Designing a minibinder against FlaF

The surface this binder covers is a largely helical face of FlaF, a flagellar biosynthesis regulatory protein from Hyphomicrobiales. Leucines and other nonpolar side chains run along it, with polar and acidic groups among and around them. The 75-residue binder lays its second helix along this face, and its third helix alongside.

Target sequence: MVSVRQLSADTLRHREAEFLMASASRLVSIKSDRNTQPQLSDALTDNLHIWNLIVDNLMSEPDCPFSTSLCLQTAALAATVLRYTHDAMHQPAPTAVHLLVTLNRELAAAFCTESTFVT

Starting binder: LEERARRALSPRDFMLLMLYLRTADTLIEFFRREAAATGDPRLAEAAAEIRRNKAEILREAEEYVRRVEEAERRR

Backbone model:
């Protein structure tokens, strides 16, 4: 009897993609509103939280030296994004919003398009 | 390298590699442009560090793929 973990993994990836797209949409909508800096700070914080959850899920149990190195470098990229986003919270930064929207959309597409993890 | 990596890596590791390379390229270009626009040397340094790390990952991927291909020939 096979556990339901296989189905949960597919659901997790689609859920992560949904969270990423929803956060991107929220960021875009705030960019359209005037005098919304507190709302932008909240949206950026929530986006960082989604990224932290996804990174934690991706870092589980590498099995070989290359997989370990890849996980470490992916975490380093995520840390760079998090640091840049934290700096942007101190000043309005439309380009930081554009970066995060772009990255969220690229990551969501990756979670949904490869046949090897989409069934 | 991409097609060889697709065959040699697990589906999870291949997805992670493609994600890593795409994200790295996006960040390199973004930080390069922002450094030029703002004059902030920290952004230029971030772009350069990501570029070096990407090159290292590509080298490691080539080495790993070659090891897998050699092991398959010995079977």

Every structure and every change in binding described here comes from computer prediction, and none has been measured. Each variant is built on the current lead, at first the starting binder, and compared with it. Swaps always refer to binder positions.

1. What does Y20M, in the middle of helix 2, do? The variant is expected to be a weaker binder. The tyrosine lies against the target's L70, Q73, T74 and L77, while methionine reaches only L77. The binder's nearby L16 also loses target C71 and T74. A slim, flexible chain probably cannot cover the area that the broad ring does.

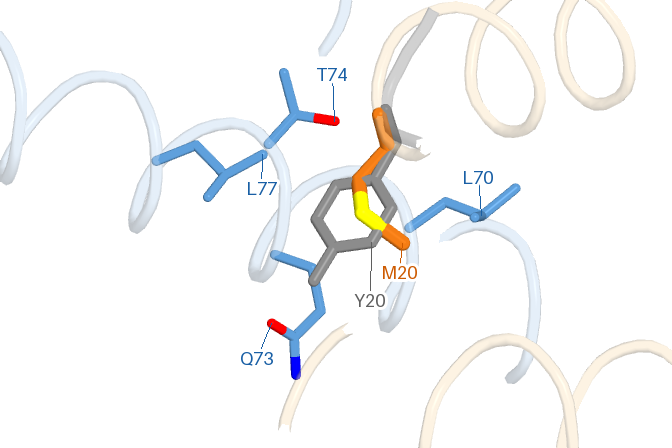
Y20M beside L70, Q73, T74 and L77, with the old side chain gray, the new one orange and target residues blue, as in all the close-ups. In every panel, a dashed line is a polar contact in that particular model; the text goes by what most predictions agree on, which may be fewer bonds.

2. How about V65A, in helix 3? It is expected to be about as strong a binder as the current lead. Neither valine nor alanine makes a lasting contact with the target here, which may be why trimming the side chain matters so little. The starting design stays the lead.

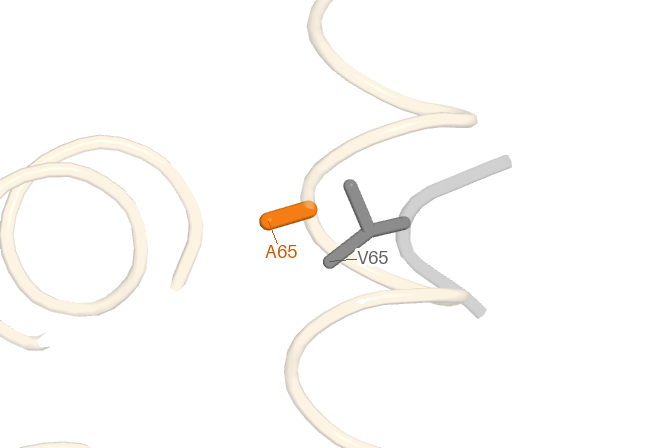
V65A, with no target residue near enough to draw.

3. What follows from pairing Y20P/Y64V? A much weaker binder is expected, and the prediction no longer places it reliably on FlaF. The binder gives up two rings, Y20 on the target's L70–L77 stretch and Y64 on target C64 and F66. Proline also lacks the backbone NH that a helix needs for hydrogen bonding. Either swap could be responsible.

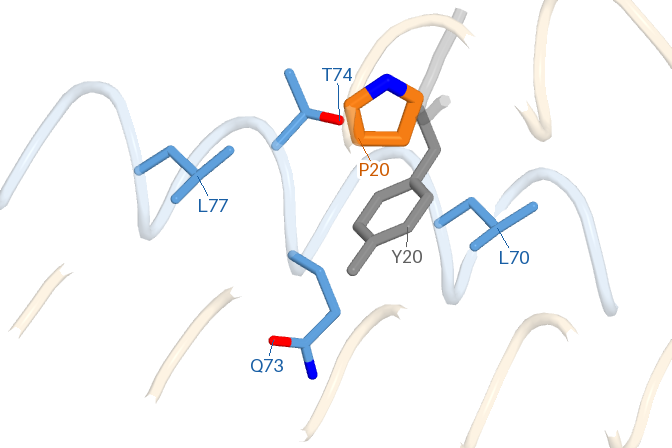
Y20P with target L70, Q73, T74 and L77.

4. What if L27N/E60N puts an asparagine in both helix 2 and helix 3? This variant is expected to be a far weaker binder, with no dependable bound position. The binder's L27 had rested on target L77, V81 and L99, a greasy patch that offers an amide little. Its E60 had touched target F66 and hydrogen-bonded to S69. The two losses cannot be weighed separately.

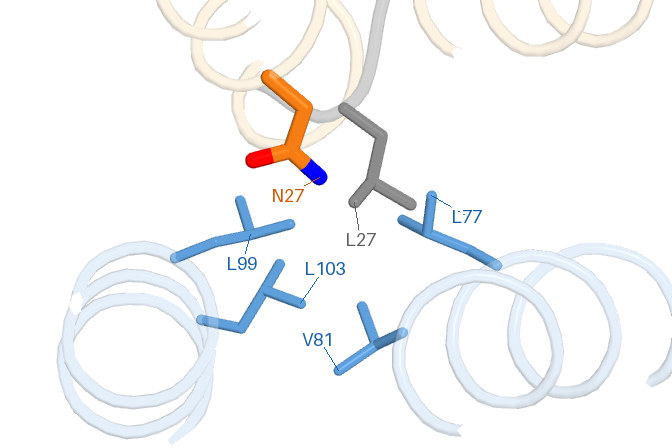
L27N with target L77, V81, L99 and L103.

5. How does F30R/I50V fare? It is expected to be a much weaker binder, and how it would dock is uncertain. In the current lead, F30 covers the target's Y84, T95 and L99, and I50 meets target L77. A charge in place of the ring is a plausible cause, though the shorter valine may contribute.

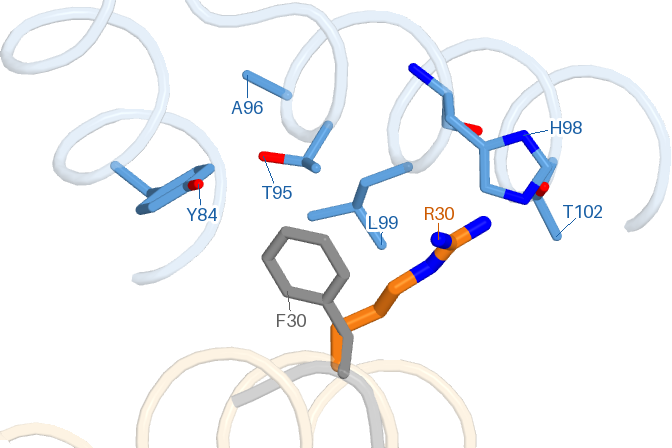
F30R, overlaid on the earlier design's pose, with target Y84, T95, H98, L99 and T102.

6. And L16D/L43F? The pair is expected to make a weaker binder. Leucine 16 nestles among the target's L58, L70, C71 and T74, of which aspartate keeps only L70. The new F43 settles against target Y84, which the leucine only grazed, and the binder's R12 gains salt bridges to target E61 and D63. These gains apparently fail to offset a carboxylate in a nonpolar site.

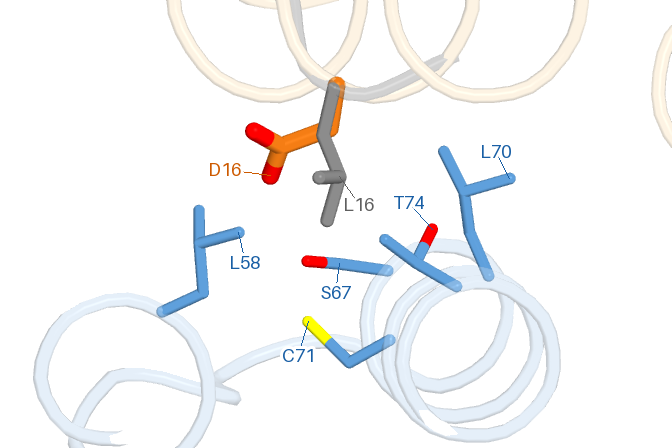
L16D with target L58, S67, L70, C71 and T74.

7. What does F30S do on its own? We expect a weaker binder. Serine retains the contact with target L99 but gives up Y84 and T95. With no second swap involved, this suggests that the phenylalanine contributes by bridging several target residues.

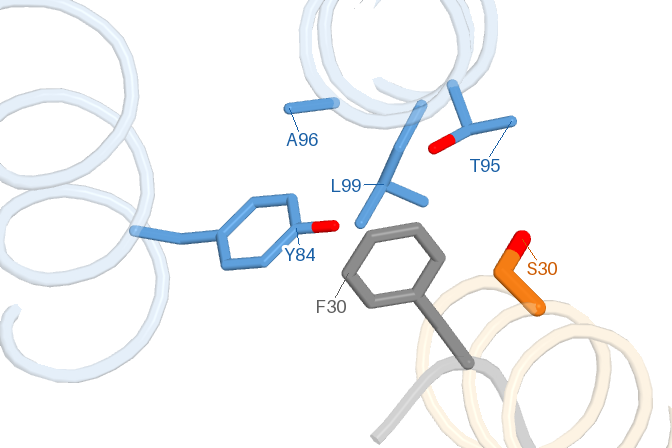
F30S with target Y84, T95, A96 and L99.

8. Does one methylene matter in E34D, late in helix 2? It does: the variant is expected to be a stronger binder and becomes the current lead. Glutamate touched and hydrogen-bonded to target T95, whereas aspartate hydrogen-bonds to target Y84. The binder's F30 trades Y84 for H98, and its L27 trades L77 for T80. The shorter acid may suit the distance to the tyrosine, and it has less flexibility to lose on binding.

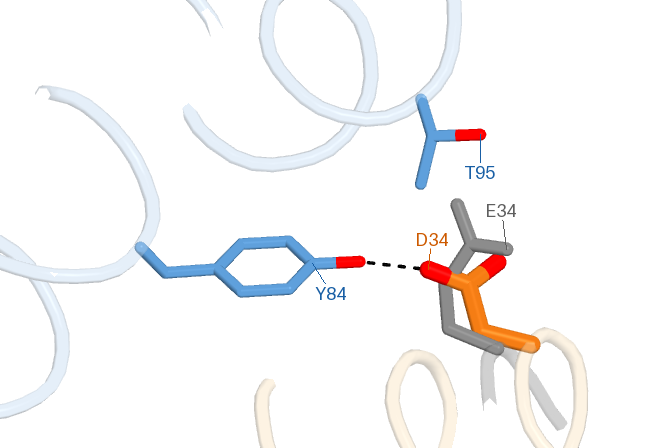
E34D with target Y84 and T95.

9. With D34 in place, what comes of M15W/F30I? The result is expected to be a weaker binder. Tryptophan keeps the methionine's contacts with target F111 and E114 and adds L58. Isoleucine, however, holds only target L99, losing T95 and H98. That resembles F30S and points toward the missing ring, although the bulky tryptophan is not cleared.

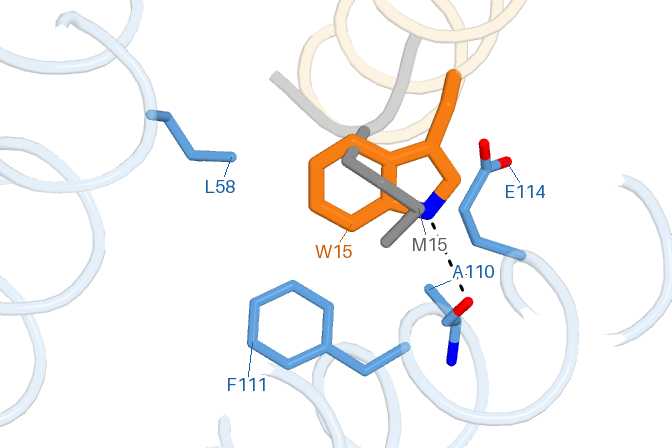
M15W with target L58, A110, F111 and E114.

10. What about E29R/D34E? A weaker binder is expected. Position 29, previously without a stable contact, forms a salt bridge to target E106. The restored glutamate returns to target T95 and drops the hydrogen bond to Y84, while the binder's L19, T23 and T26 each lose a contact. This agrees with a preference for aspartate at 34, and shows that an added salt bridge does not guarantee a better prediction.

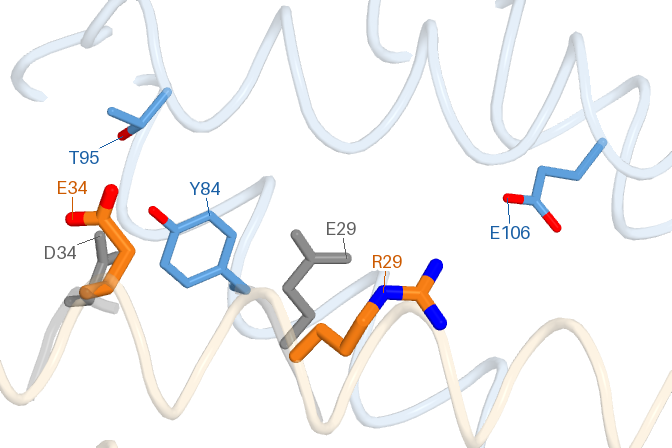
E29R and D34E with target Y84, T95 and E106.

11. Where does F14H/T26V take the design? It is expected to be a stronger binder, and both swaps are carried forward. Histidine reaches target E114, where phenylalanine had no regular partner. Valine keeps the threonine's contacts with target T102 and L103 and adds E106. Exchanging a hydroxyl for a methyl at nearly constant size plausibly suits the neighbouring leucine, but either swap could account for the gain.

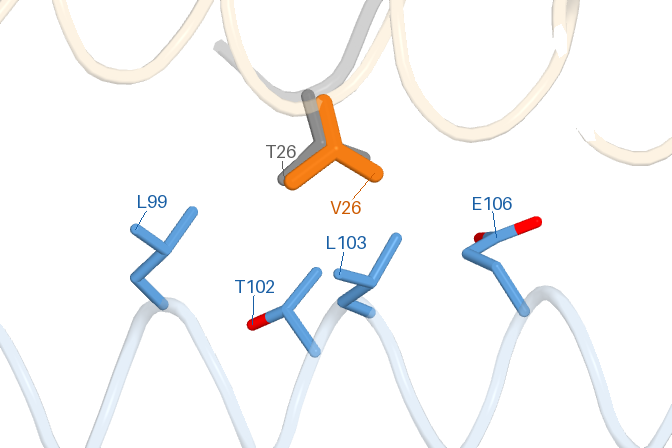
T26V with target L99, T102, L103 and E106.

12. What is the effect of D13E/Y20R? The variant is expected to be a far weaker binder, and no trustworthy complex emerges. The binder's D13 had hydrogen-bonded to target S67, despite lying near the like charge of target D63. Arginine replaces the ring that spans target L70 to L77 with a flexible, charged chain. Given Y20M, losing the tyrosine is the likelier cause, though lengthening the acid may add to it.

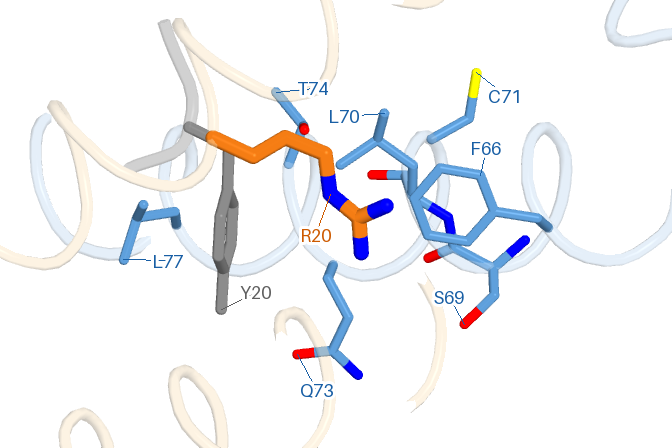
Y20R, overlaid on the earlier design's pose, with target F66, L70, Q73, T74 and L77.

13. What happens with L1M/M15A? This is expected to be a stronger binder, and it takes over as the current lead. Position 1 stays clear of the target before and after. At 15, alanine keeps target R13 and L58 but lets go of F111 and E114. The contacts do not explain the gain. Alanine favors helices and may ease crowding, but neither swap is tested alone.

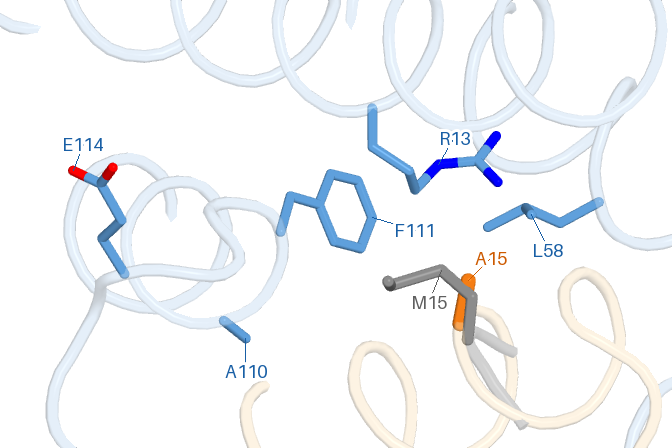
M15A with target R13, L58, A110, F111 and E114.

14. How does leucine compare with phenylalanine in F30L? It is expected to make a much weaker binder. The ring touches target T95, H98, L99 and T102, while leucine keeps L99 and picks up only Y84. Being hydrophobic is apparently not enough, and the reach of a flat ring seems to matter. Why the drop exceeds that of serine, in an earlier lead, is not clear from the contacts.

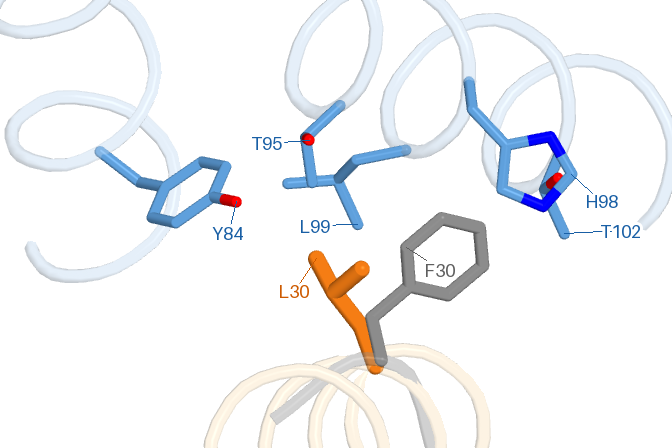
F30L with target Y84, T95, H98, L99 and T102.

15. What do two larger side chains, V26I/I57Y, bring? A much weaker binder is expected. Isoleucine 26 touches the same target residues as valine: T102, L103 and E106. Tyrosine 57 retains target L70 and Q73 and adds a hydrogen bond to T74. Elsewhere, the binder's D13 loses its bond to target S67 and its R12 shifts partners. The extra bulk may displace the helices, though we cannot say from which position.

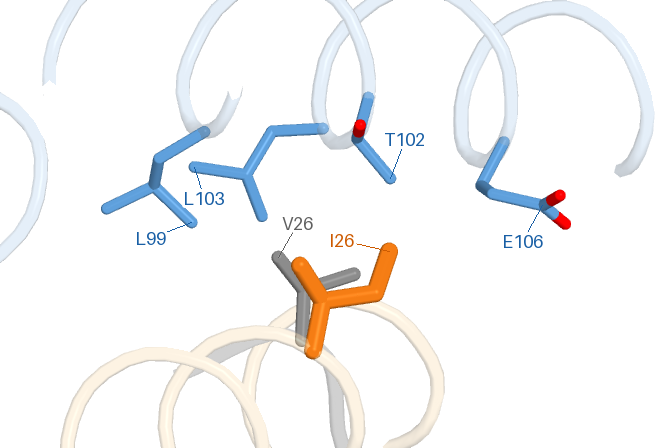
V26I with target L99, T102, L103 and E106.

16. And two smaller ones, L16G/F31L? The variant is expected to be a weaker binder. The binder's L16 fills a site made of target L58, M59, L70, C71 and T74. Glycine merely brushes the first three, and it tends to destabilize helices. At 31, leucine keeps target Y84 but loses the ring's contact with T80. Both swaps reduce packing, so both may contribute.

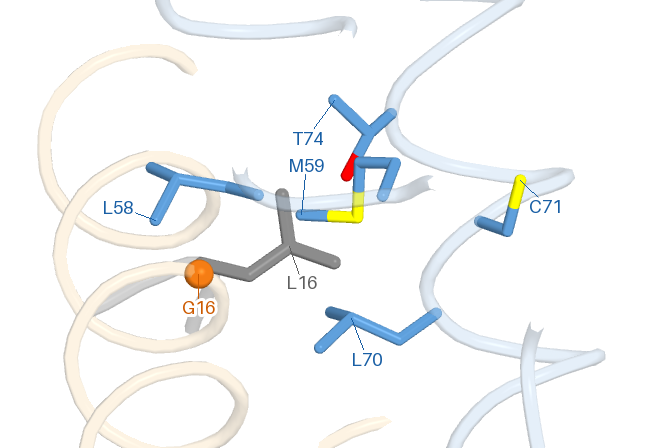
L16G with target L58, M59, L70, C71 and T74.

17. What does I57W do in helix 3? It is expected to give a far weaker binder. Tryptophan keeps target L70 and Q73 and adds F66, but the binder's Y20 loses target T74, its L19 loses V55, and its R22 loses the salt bridge to E106. Taken with I57Y, this suggests that a large ring here disturbs the seating of helix 2.

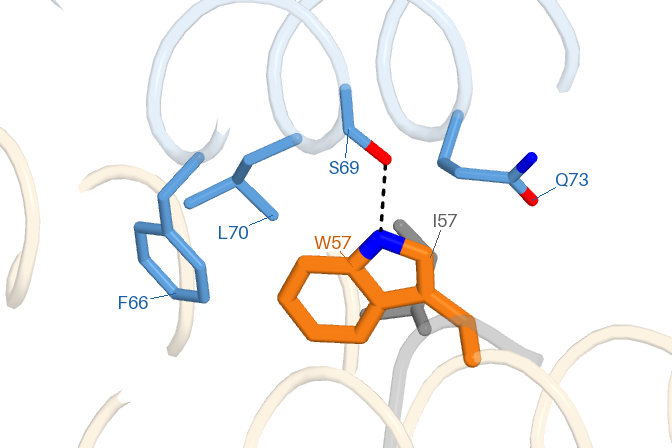
I57W with target F66, S69, L70 and Q73.

18. How does V26P turn out? We expect a weaker binder. Proline still meets target T102 and L103 but no longer E106. Further back along the helix, the binder's L19, Y20 and T23 lose target V55, T74 and W51 respectively, although a few contacts form elsewhere. A proline in mid-helix probably bends the backbone enough to shift these neighbours.

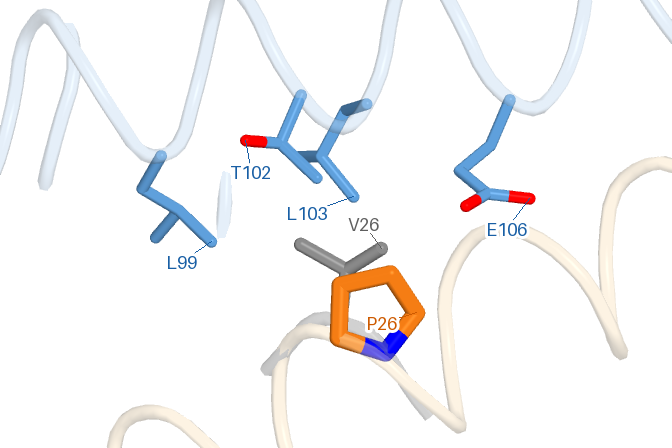
V26P with target L99, T102, L103 and E106.

19. What changes when L16I exchanges one isomer for another? The variant is expected to be a much weaker binder. Isoleucine keeps target L58, M59 and L70 but misses C71 and T74, and the binder's D34 loses its hydrogen bond to target Y84. Branching next to the backbone may keep the side chain from reaching as deeply. The contacts leave unexplained why this costs more than the variants with aspartate or glycine.

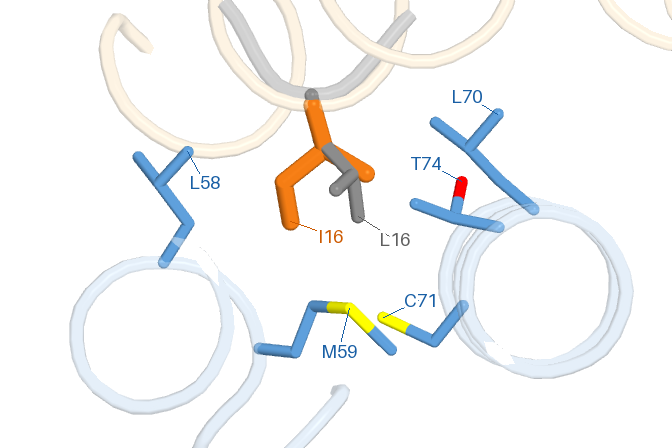
L16I with target L58, M59, L70, C71 and T74.

The best design overall is variant 13, which carries L1M/F14H/M15A/T26V/E34D. It is expected to be a much stronger binder than the starting design, and its interface is predicted with confidence.

Final binder: MEERARRALSPRDHALLMLYLRTADVLIEFFRRDAAATGDPRLAEAAAEIRRNKAEILREAEEYVRRVEEAERRR

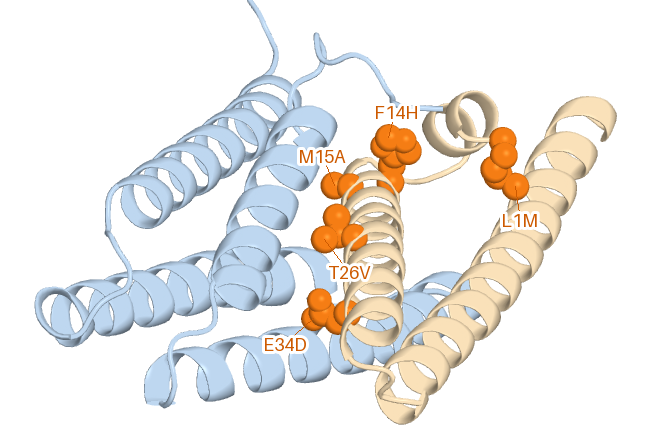
The whole final complex, with the target pale blue, the binder pale orange and the side chains that differ from the start as orange spheres.

What, then, does FlaF want from a binder? The predictions favor closely fitted side chains along helix 2. The clearest cases are leucine at 16, reaching from target L58 to T74, tyrosine at 20, lying across target L70, Q73, T74 and L77, and phenylalanine at 30, covering target T95, H98, L99 and T102. The binder's L19, L27 and F31 extend this nonpolar strip, though L19 is never varied and the other two change only in pairs.

Around that core, the predictions favor aspartate at 34, bonded to target Y84, and isoleucine over a large ring at 57. With less certainty, since each arrives with a second swap, they favor histidine at 14, alanine at 15 and valine at 26. They argue against proline within helix 2, against charged or small polar residues in the nonpolar strip, and against assuming that similar hydrophobic residues are interchangeable. On this surface, a new contact appears to be worth little if it comes at the cost of the packing already there.